# Changing a nanobody's interface with ribonuclease VapC

The starting design was a nanobody (VHH) modelled against ribonuclease VapC from the Patescibacteria group, whose sequence here may be one domain of the protein. Every structure and every reported effect comes from prediction, not measurement. Residues are numbered sequentially along each chain, without an antibody numbering scheme.

Target: MHTYVLDTSVAVQWFHRSKEFHVSEAKRVWQDLSAGKINIILPDILFLELLNVFIKGKGSSPESSYLILSELYKSPVTIVETSLPVLEIAARLMEQYNLASYDAYFLALAQYEGCKLISDDEKAHGKVKDRTVIMLSQYK

Starting design: QVQLQESGGGLVQPGGSLRLSCAASGTSNLSNFVGWYRQAPGKERELVASITLFDYKKYAESVEGRFTISRDNVKNTLYLQMNSLKPEDTAMYYCRDIFYDSWGQGTQVTVSS

Predicted starting complex, target first:
């Protein structure tokens, strides 16, 4: 059984359809989680990023955003709090790959947990040449 | 974002059936978080049925077993099949894209003998 950390760019595809999304792969990740074939760890900061995407990026109302986040909270994901050991790793990754802190934190968490990160953010994680990163298009 | 237009409402006898349609247009397709709401006179608008998370469907207790929500992503259309209609189902029915918080203008369903 595999464990993954998901980037915000993957999680948003469970709710919003876009022509450039990898819809089949995102759906398969959800199906595998729901069937108990994989485990998913989400850092708590992901939820703040989702709020920003929903309200500032897509114009969702506070009510709609709450409903969507409630669905995710009820799902079988594991939510973990921001921690100092992971922040230490994130700071090194920020320097090494010139990443913003949020992007680096997802990768740092995956390294800390000894698992892989699934991302659909080509600009942030696509440039990372580390076996920890799986781009969503490669998910089987 | 997305513009919504309902159709298929009307007058029907108790025990009858109707199928509501919600056609979506505009710059975006329907999101993966969509639903049907209804509002009877003097009452608050209530959720009737929703689709989230790749076909996870949720129904109000009062309609479960009688109503079926579905969608056609090619036609960008949301449906509500309503069977075994009761007078208490009389309401204005609204389509909503919950992600974009977009509402249609509504279609009236009236169930009476």
């Amino acid at each position: 059984m595999h464990t993954y950390v998901l980037d915000t760019s993957v999680a948003v595809q469970w709710f919003h359809r876009s022509k450039e999304f990898h819809v089949s792969e995102a759906k398969r990740v959800w199906q595998d989680l729901s069937a108990g074939k994989i485990n998913i760890i989400l850092p708590d900061i992901l939820f703040l990023e989702l709020l920003n995407v929903f309200i500032k990026g897509k114009g969702s109302s506070p009510e709609s955003s709450y409903l969507i986040l409630s669905e995710l909270y009820k799902s079988p994901v594991t939510i973990v709090e921001t921690s100092l050991p992971v922040l230490e790793i994130a700071a090194r990754l920020m320097e090494q790959y010139n990443l913003a802190s949020y992007d680096a934190y997802f990768l740092a968490l995956a390294q800390y947990e000894g698992c892989k990160l699934i991302s659909d953010d080509e600009k942030a994680h696509g440039k990372v040449k580390d076996r920890t990163v799986i781009m969503l298009s490669q998910y089987k | 974002q997305v513009q919504l237009q309902e159709s298929g409402g009307g007058l029907v006898q108790p025990g009858g059936s109707l199928r509501l349609s919600c056609a979506a247009s505009g710059t975006s397709n329907l999101s993966n978080f969509v639903g049907w709401y209804r509002q009877a006179p003097g009452k608050e608008r209530e959720l009737v049925a929703s689709i989230t998370l790749f076909d996870y469907k949720k129904y109000a207790e009062s309609v479960e077993g009688r109503f079926t929500i579905s969608r056609d992503n090619v036609k960008n259309t949301l449906y509500l099949q309503m069977n075994s209609l009761k007078p208490e189902d009389t309401a204005m029915y609204y389509c909503r894209d919950i992600f974009y918080d977009s509402w249609g203008q509504g279609t009236q369903v009236t169930v009476s003998s």

All three binding loops met a largely helical surface. In CDR1, N32 formed a backbone hydrogen bond with target F15, while F33 lay against target L67, I68 and E71. In CDR2, L53 and F54 covered target W14 and W30. In CDR3, R96 formed a salt bridge with target E63, I98 and D101 hydrogen-bonded to target S64 and S61 respectively, and F99 and Y100 rested on target H16. Both chains have an F54 and a K58; changes always refer to the binder.

## N32->I and F54->Y

This mutant ranked lower than the starting design. N32 in CDR1 had rested on target F15 and R17, and binder F54 in CDR2 on target W14, K27 and W30. The mutant could not be placed with confidence. Isoleucine puts a branched hydrocarbon where an amide had been, and tyrosine adds a hydroxyl to a packed ring; either may have fitted poorly.

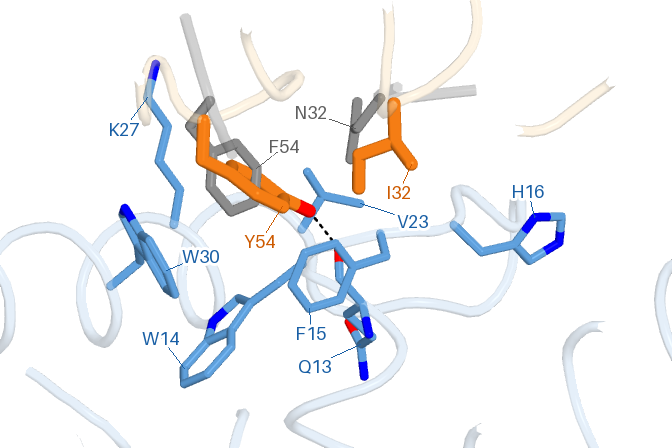
N32->I and F54->Y near target W14, F15, K27 and W30, with old side chains in gray, new ones in orange and target residues in blue. In every panel, a dashed line is a polar contact in that particular model; the text counts only contacts that most of the models share.

## L53->M

This CDR2 change was predicted to be beneficial. Leucine had contacted target W14, F15 and W30. Methionine stayed against F15 and W30, reached target E71 and S75, and made backbone hydrogen bonds to W14 and W30. Binder D55 also gained a hydrogen bond to W30. The longer, unbranched side chain probably let the loop settle better among the aromatic rings. The mutant became the best design so far.

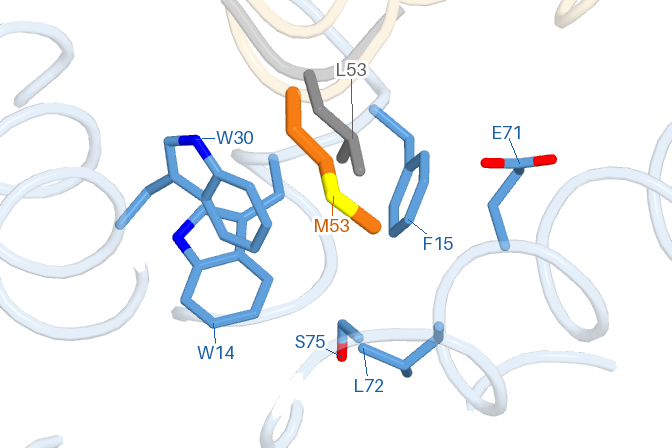
L53->M among target W14, F15, W30, E71 and S75.

## K58->G and R96->F

Together these changes were predicted to be strongly deleterious. Binder K58 in CDR2 had formed a salt bridge with target E71, despite lying near the positive target K74, and R96 in CDR3 had paired with target E63. No reliable binding mode emerged. Removing two positive partners from an acidic helix face is a plausible cause, though their shares could not be separated.

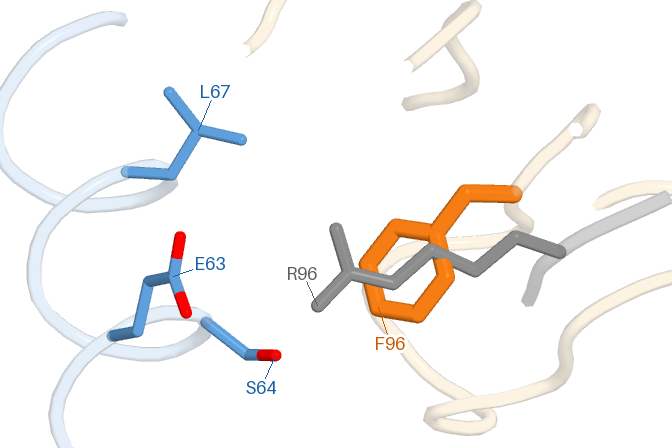
R96->F beside target E63, S64 and L67.

## I98->V and F99->L

These two CDR3 changes raised the design's rank. V98 kept the backbone hydrogen bond to target S64 and the contact with L67, and now also leaned on S64. L99 retained target H16, F54 and the backbone bond to S60, but lost phenylalanine's contacts with target F15, K58 and I68.

Nearby, binder D101 gained hydrogen bonds to target S64 and the S61 backbone and no longer sat close to the like-charged E63. Binder N32 picked up target W14. Smaller hydrophobic side chains may have let the loop seat its polar groups better. Both changes joined M53 in the best design so far.

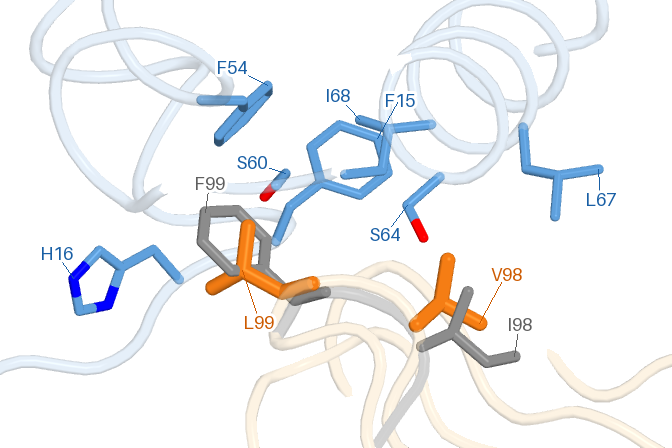
I98->V and F99->L near target H16, F54, S60, S64 and L67.

## N32->D and V98->D

The double aspartate mutant ranked far lower. N32 in CDR1 had bonded to the backbones of target Q13 and F15, and V98 in CDR3 had lain against target S64 and L67. The new arrangement was too uncertain to interpret. Aspartate lacks asparagine's side-chain hydrogen-bond donor, and at position 98 it would press a charge against a leucine. Either could account for the drop.

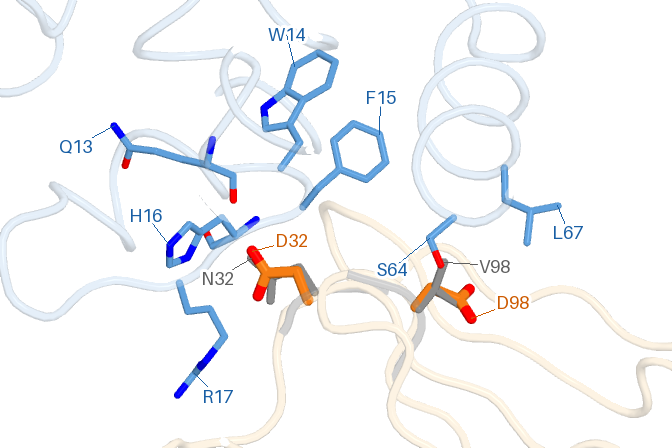
N32->D and V98->D laid onto the earlier design's pose, near target Q13, F15, R17, S64 and L67.

## D55->Y

A strongly deleterious effect was predicted for this CDR2 change. Aspartate had hydrogen-bonded to target W30 and Q31, whereas tyrosine only rested against target K27. Farther away, binder R96 gained a bond to target S64, and D101 lost its bond to the target S61 backbone. The site appeared to suit a compact hydrogen-bond acceptor better than a large ring.

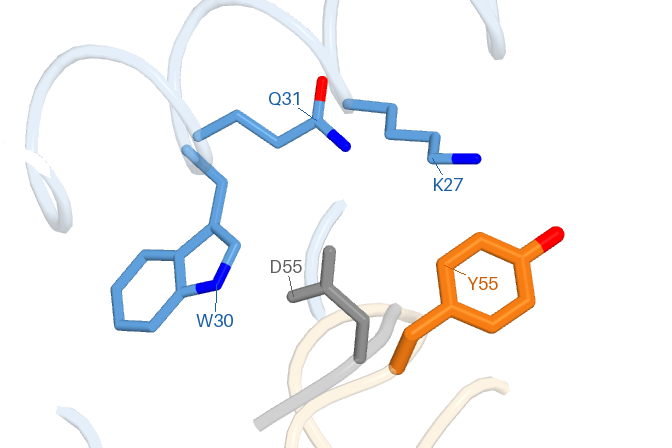
D55->Y beside target K27, W30 and Q31.

## D101->L

With this single CDR3 change, the design fell far below the best design so far. D101 had hydrogen-bonded to target S61, through both its backbone and side chain, and to S64. The mutant had no dependable placement. Leucine's side chain cannot accept hydrogen bonds, so the serine contacts were probably an important anchor.

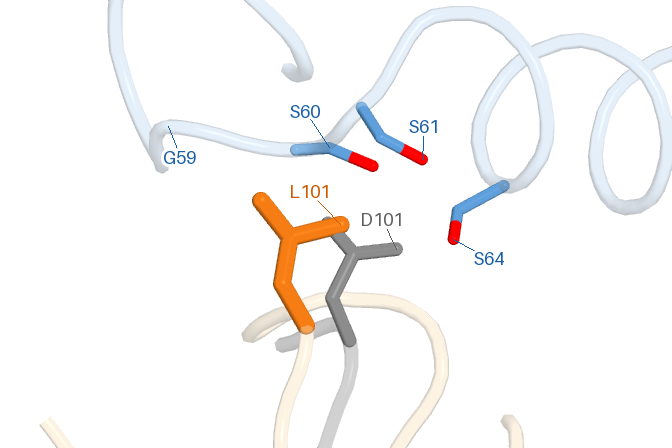
D101->L beside target G59, S60, S61 and S64.

## N32->P and M53->L

This pair was predicted to be highly deleterious, and the complex remained unresolved. N32 in CDR1 had shared a backbone hydrogen bond with target F15, while M53 in CDR2 had spanned target W14, F15, W30 and E71. Proline has no backbone NH and restricts loop shape, and leucine reversed an earlier gain. Since L53 had been compatible with the starting pose, proline was the likelier disruption.

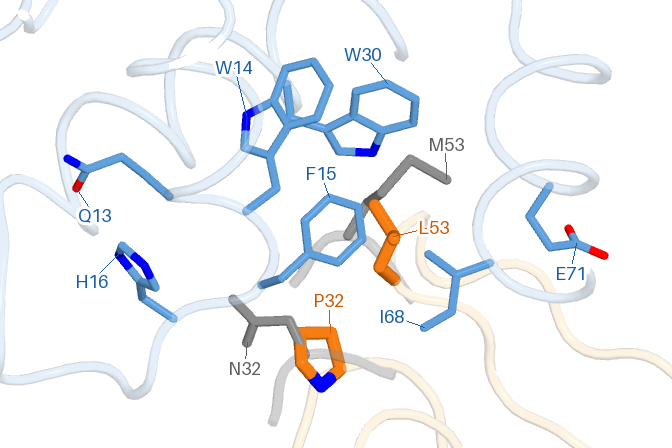
N32->P and M53->L near target Q13, W14, F15, W30 and E71.

## N32->I and M53->L

The mutant ranked much lower here as well. The same CDR1 and CDR2 contacts around target W14 and F15 were at stake, and again no convincing pose appeared. Isoleucine keeps the backbone NH but cannot replace the amide's bond to target Q13. Isoleucine, aspartate and proline had all accompanied losses, suggesting a need for asparagine, although position 32 was never changed alone.

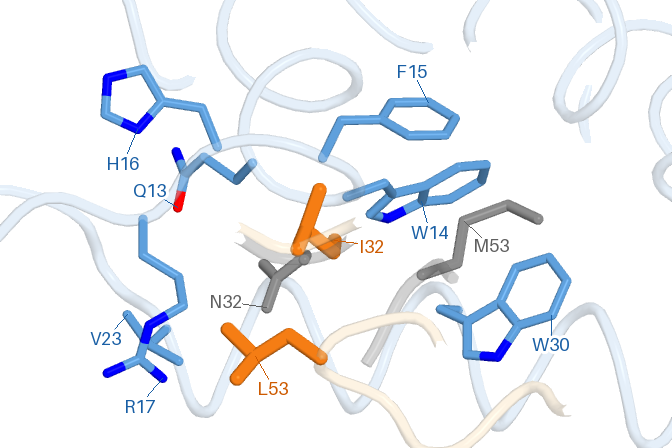
N32->I and M53->L laid onto the earlier design's pose, near target Q13, W14, F15, R17 and W30.

## R96->V

On its own, this CDR3 change was predicted to be deleterious. The salt bridge with target E63 disappeared, and valine found no lasting partner. Binder D101 also lost its hydrogen bonds to target S61, and binder L30 its backbone bond to target R17. Arginine's reach and charge seemed to steady the interface beyond its own contact.

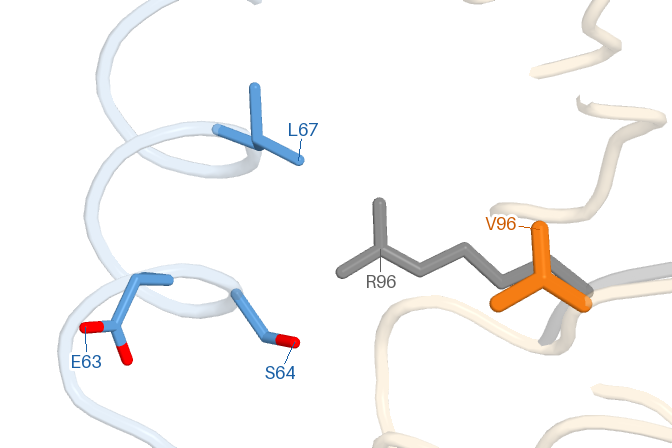
R96->V beside target E63, S64 and L67.

## F54->T and D55->R

These neighboring CDR2 changes sent the design far down the ranking. Binder F54 had covered target Q13, W14, A26, K27 and W30, and D55 had bonded to target W30 and Q31. The mutant's position was uncertain. Threonine offers much less packing surface, while arginine replaces an acceptor with a long positive side chain near target K27. Both were plausible liabilities.

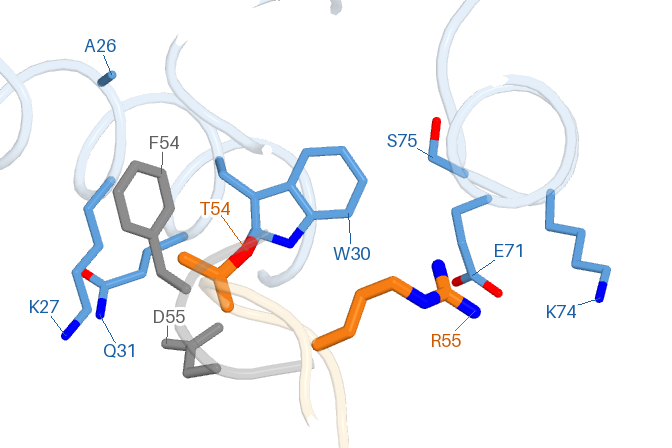
F54->T and D55->R near target A26, K27, W30 and Q31.

## F33->R and Y56->F

The predicted effect was strongly deleterious. F33 in CDR1 had lain across target L67, I68 and E71, and Y56 in CDR2 had touched target W30. No trustworthy pose was obtained. Arginine might pair with E71, but would bring charge onto two hydrophobic residues. That seemed a greater disturbance than removing the hydroxyl of Y56, though neither change was tested separately.

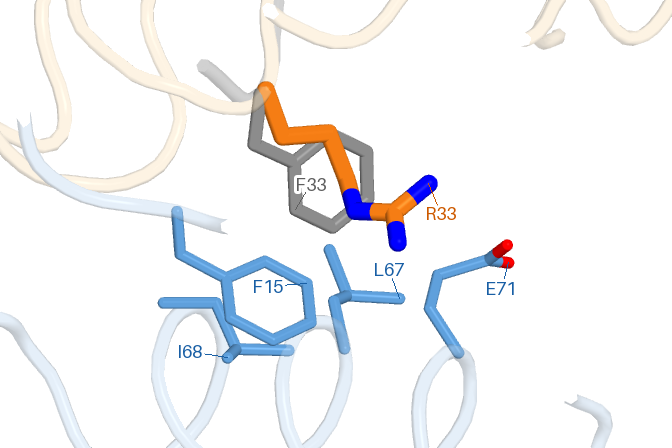
F33->R laid onto the earlier design's pose, beside target F15, L67, I68 and E71.

## R96->H and L99->M

This CDR3 mutant ranked well below the best design so far, a large drop. H96 made no persistent contact in place of the bridge to target E63. M99 kept leucine's contacts and added target K58 and I68. Elsewhere, binder L30 lost its bond to target R17, T52 its contact with target E71, and D101 its bond to the target S61 backbone. Extra packing evidently did not compensate, and the short, mostly neutral histidine was probably a poor substitute for arginine.

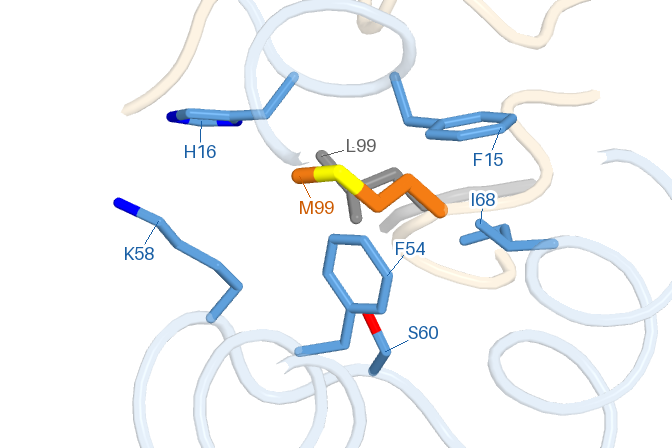
L99->M among target F15, H16, F54, K58, S60 and I68.

## R96->N and V98->H

A large deleterious effect was predicted for these CDR3 changes. N96 failed to maintain a contact with the target. H98 preserved the backbone bond to target S64 but gave up valine's packing against S64 and L67. Binder N32 gained a bond to the target W14 backbone, while M53 lost one; binder L30 lost target R17, and F33 lost target L67. The result was consistent with a need for the E63 salt bridge and a hydrophobic residue beside L67.

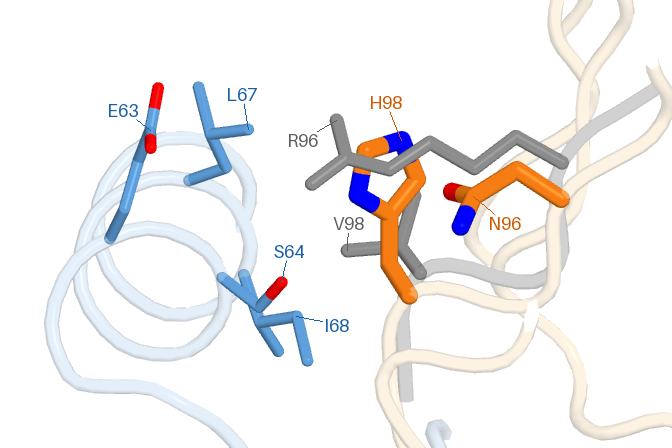
R96->N and V98->H near target E63, S64, L67 and I68.

## F33->Y and T52->V

This combination was predicted to be beneficial. Y33 in CDR1 kept the ring's contacts with target L67, I68 and E71, with no new hydrogen bond evident. V52 in CDR2 remained against target E71 and added F15, perhaps because a methyl suits that ring better than threonine's hydroxyl. However, binder M53 lost its backbone bond to target W14, binder F54 lost target Q13, and binder Y56 lost target W30, so the contacts did not fully explain the gain. Both changes were kept.

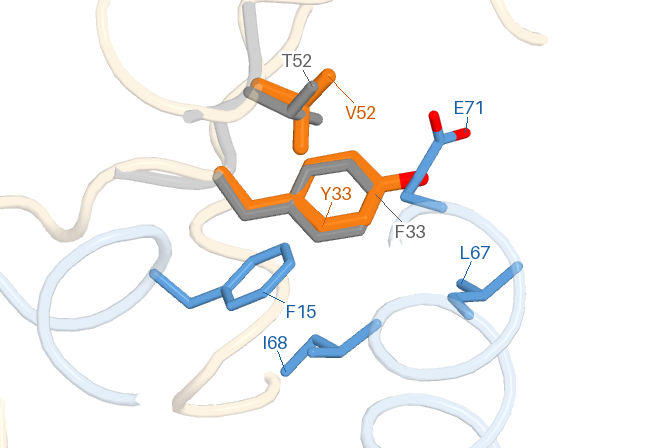
F33->Y and T52->V beside target F15, L67, I68 and E71.

## The resulting design

The best design overall carried F33->Y, T52->V, L53->M, I98->V and F99->L. It ranked far higher than the start, and its predicted interface was moderately confident. In this model, L99 also reached target F15, K58 and I68.

Final design: QVQLQESGGGLVQPGGSLRLSCAASGTSNLSNYVGWYRQAPGKERELVASIVMFDYKKYAESVEGRFTISRDNVKNTLYLQMNSLKPEDTAMYYCRDVLYDSWGQGTQVTVSS

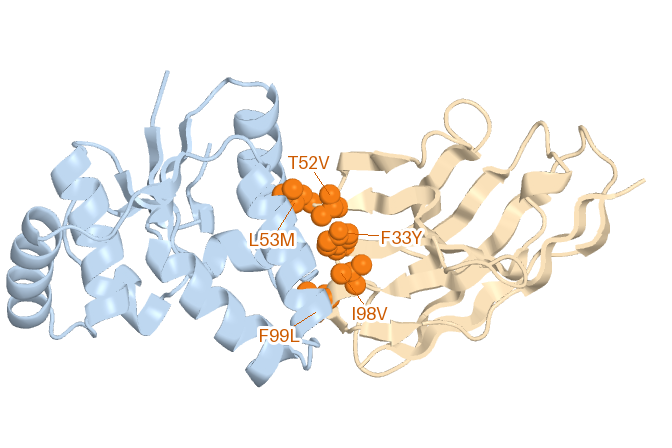
The final complex, with the target in pale blue, the binder in pale orange and side chains that differ from the start as orange spheres.

## What the predictions favor against VapC

The predictions favor hydrophobic cover for target W14, F15 and W30, supplied by a flexible M53, an aromatic binder F54 and perhaps V52. Target L67 and I68 appear to suit a ring at binder position 33 and modest aliphatic side chains at 98 and 99. Of the beneficial changes, only L53->M was tested alone.

Around that packing, the models favor specific polar partners: binder D55 for target W30 and Q31, R96 for target E63, and D101 for target S61 and S64. Single changes support each of these. Paired changes also point to keeping binder N32 against the backbone of target Q13 and F15, and more tentatively binder K58 beside target E71.

The predictions argue against trading these polar anchors for hydrophobic side chains, removing the charge at position 96, or placing charge against target L67 and I68. They favor small refinements of packing that preserve the anchors.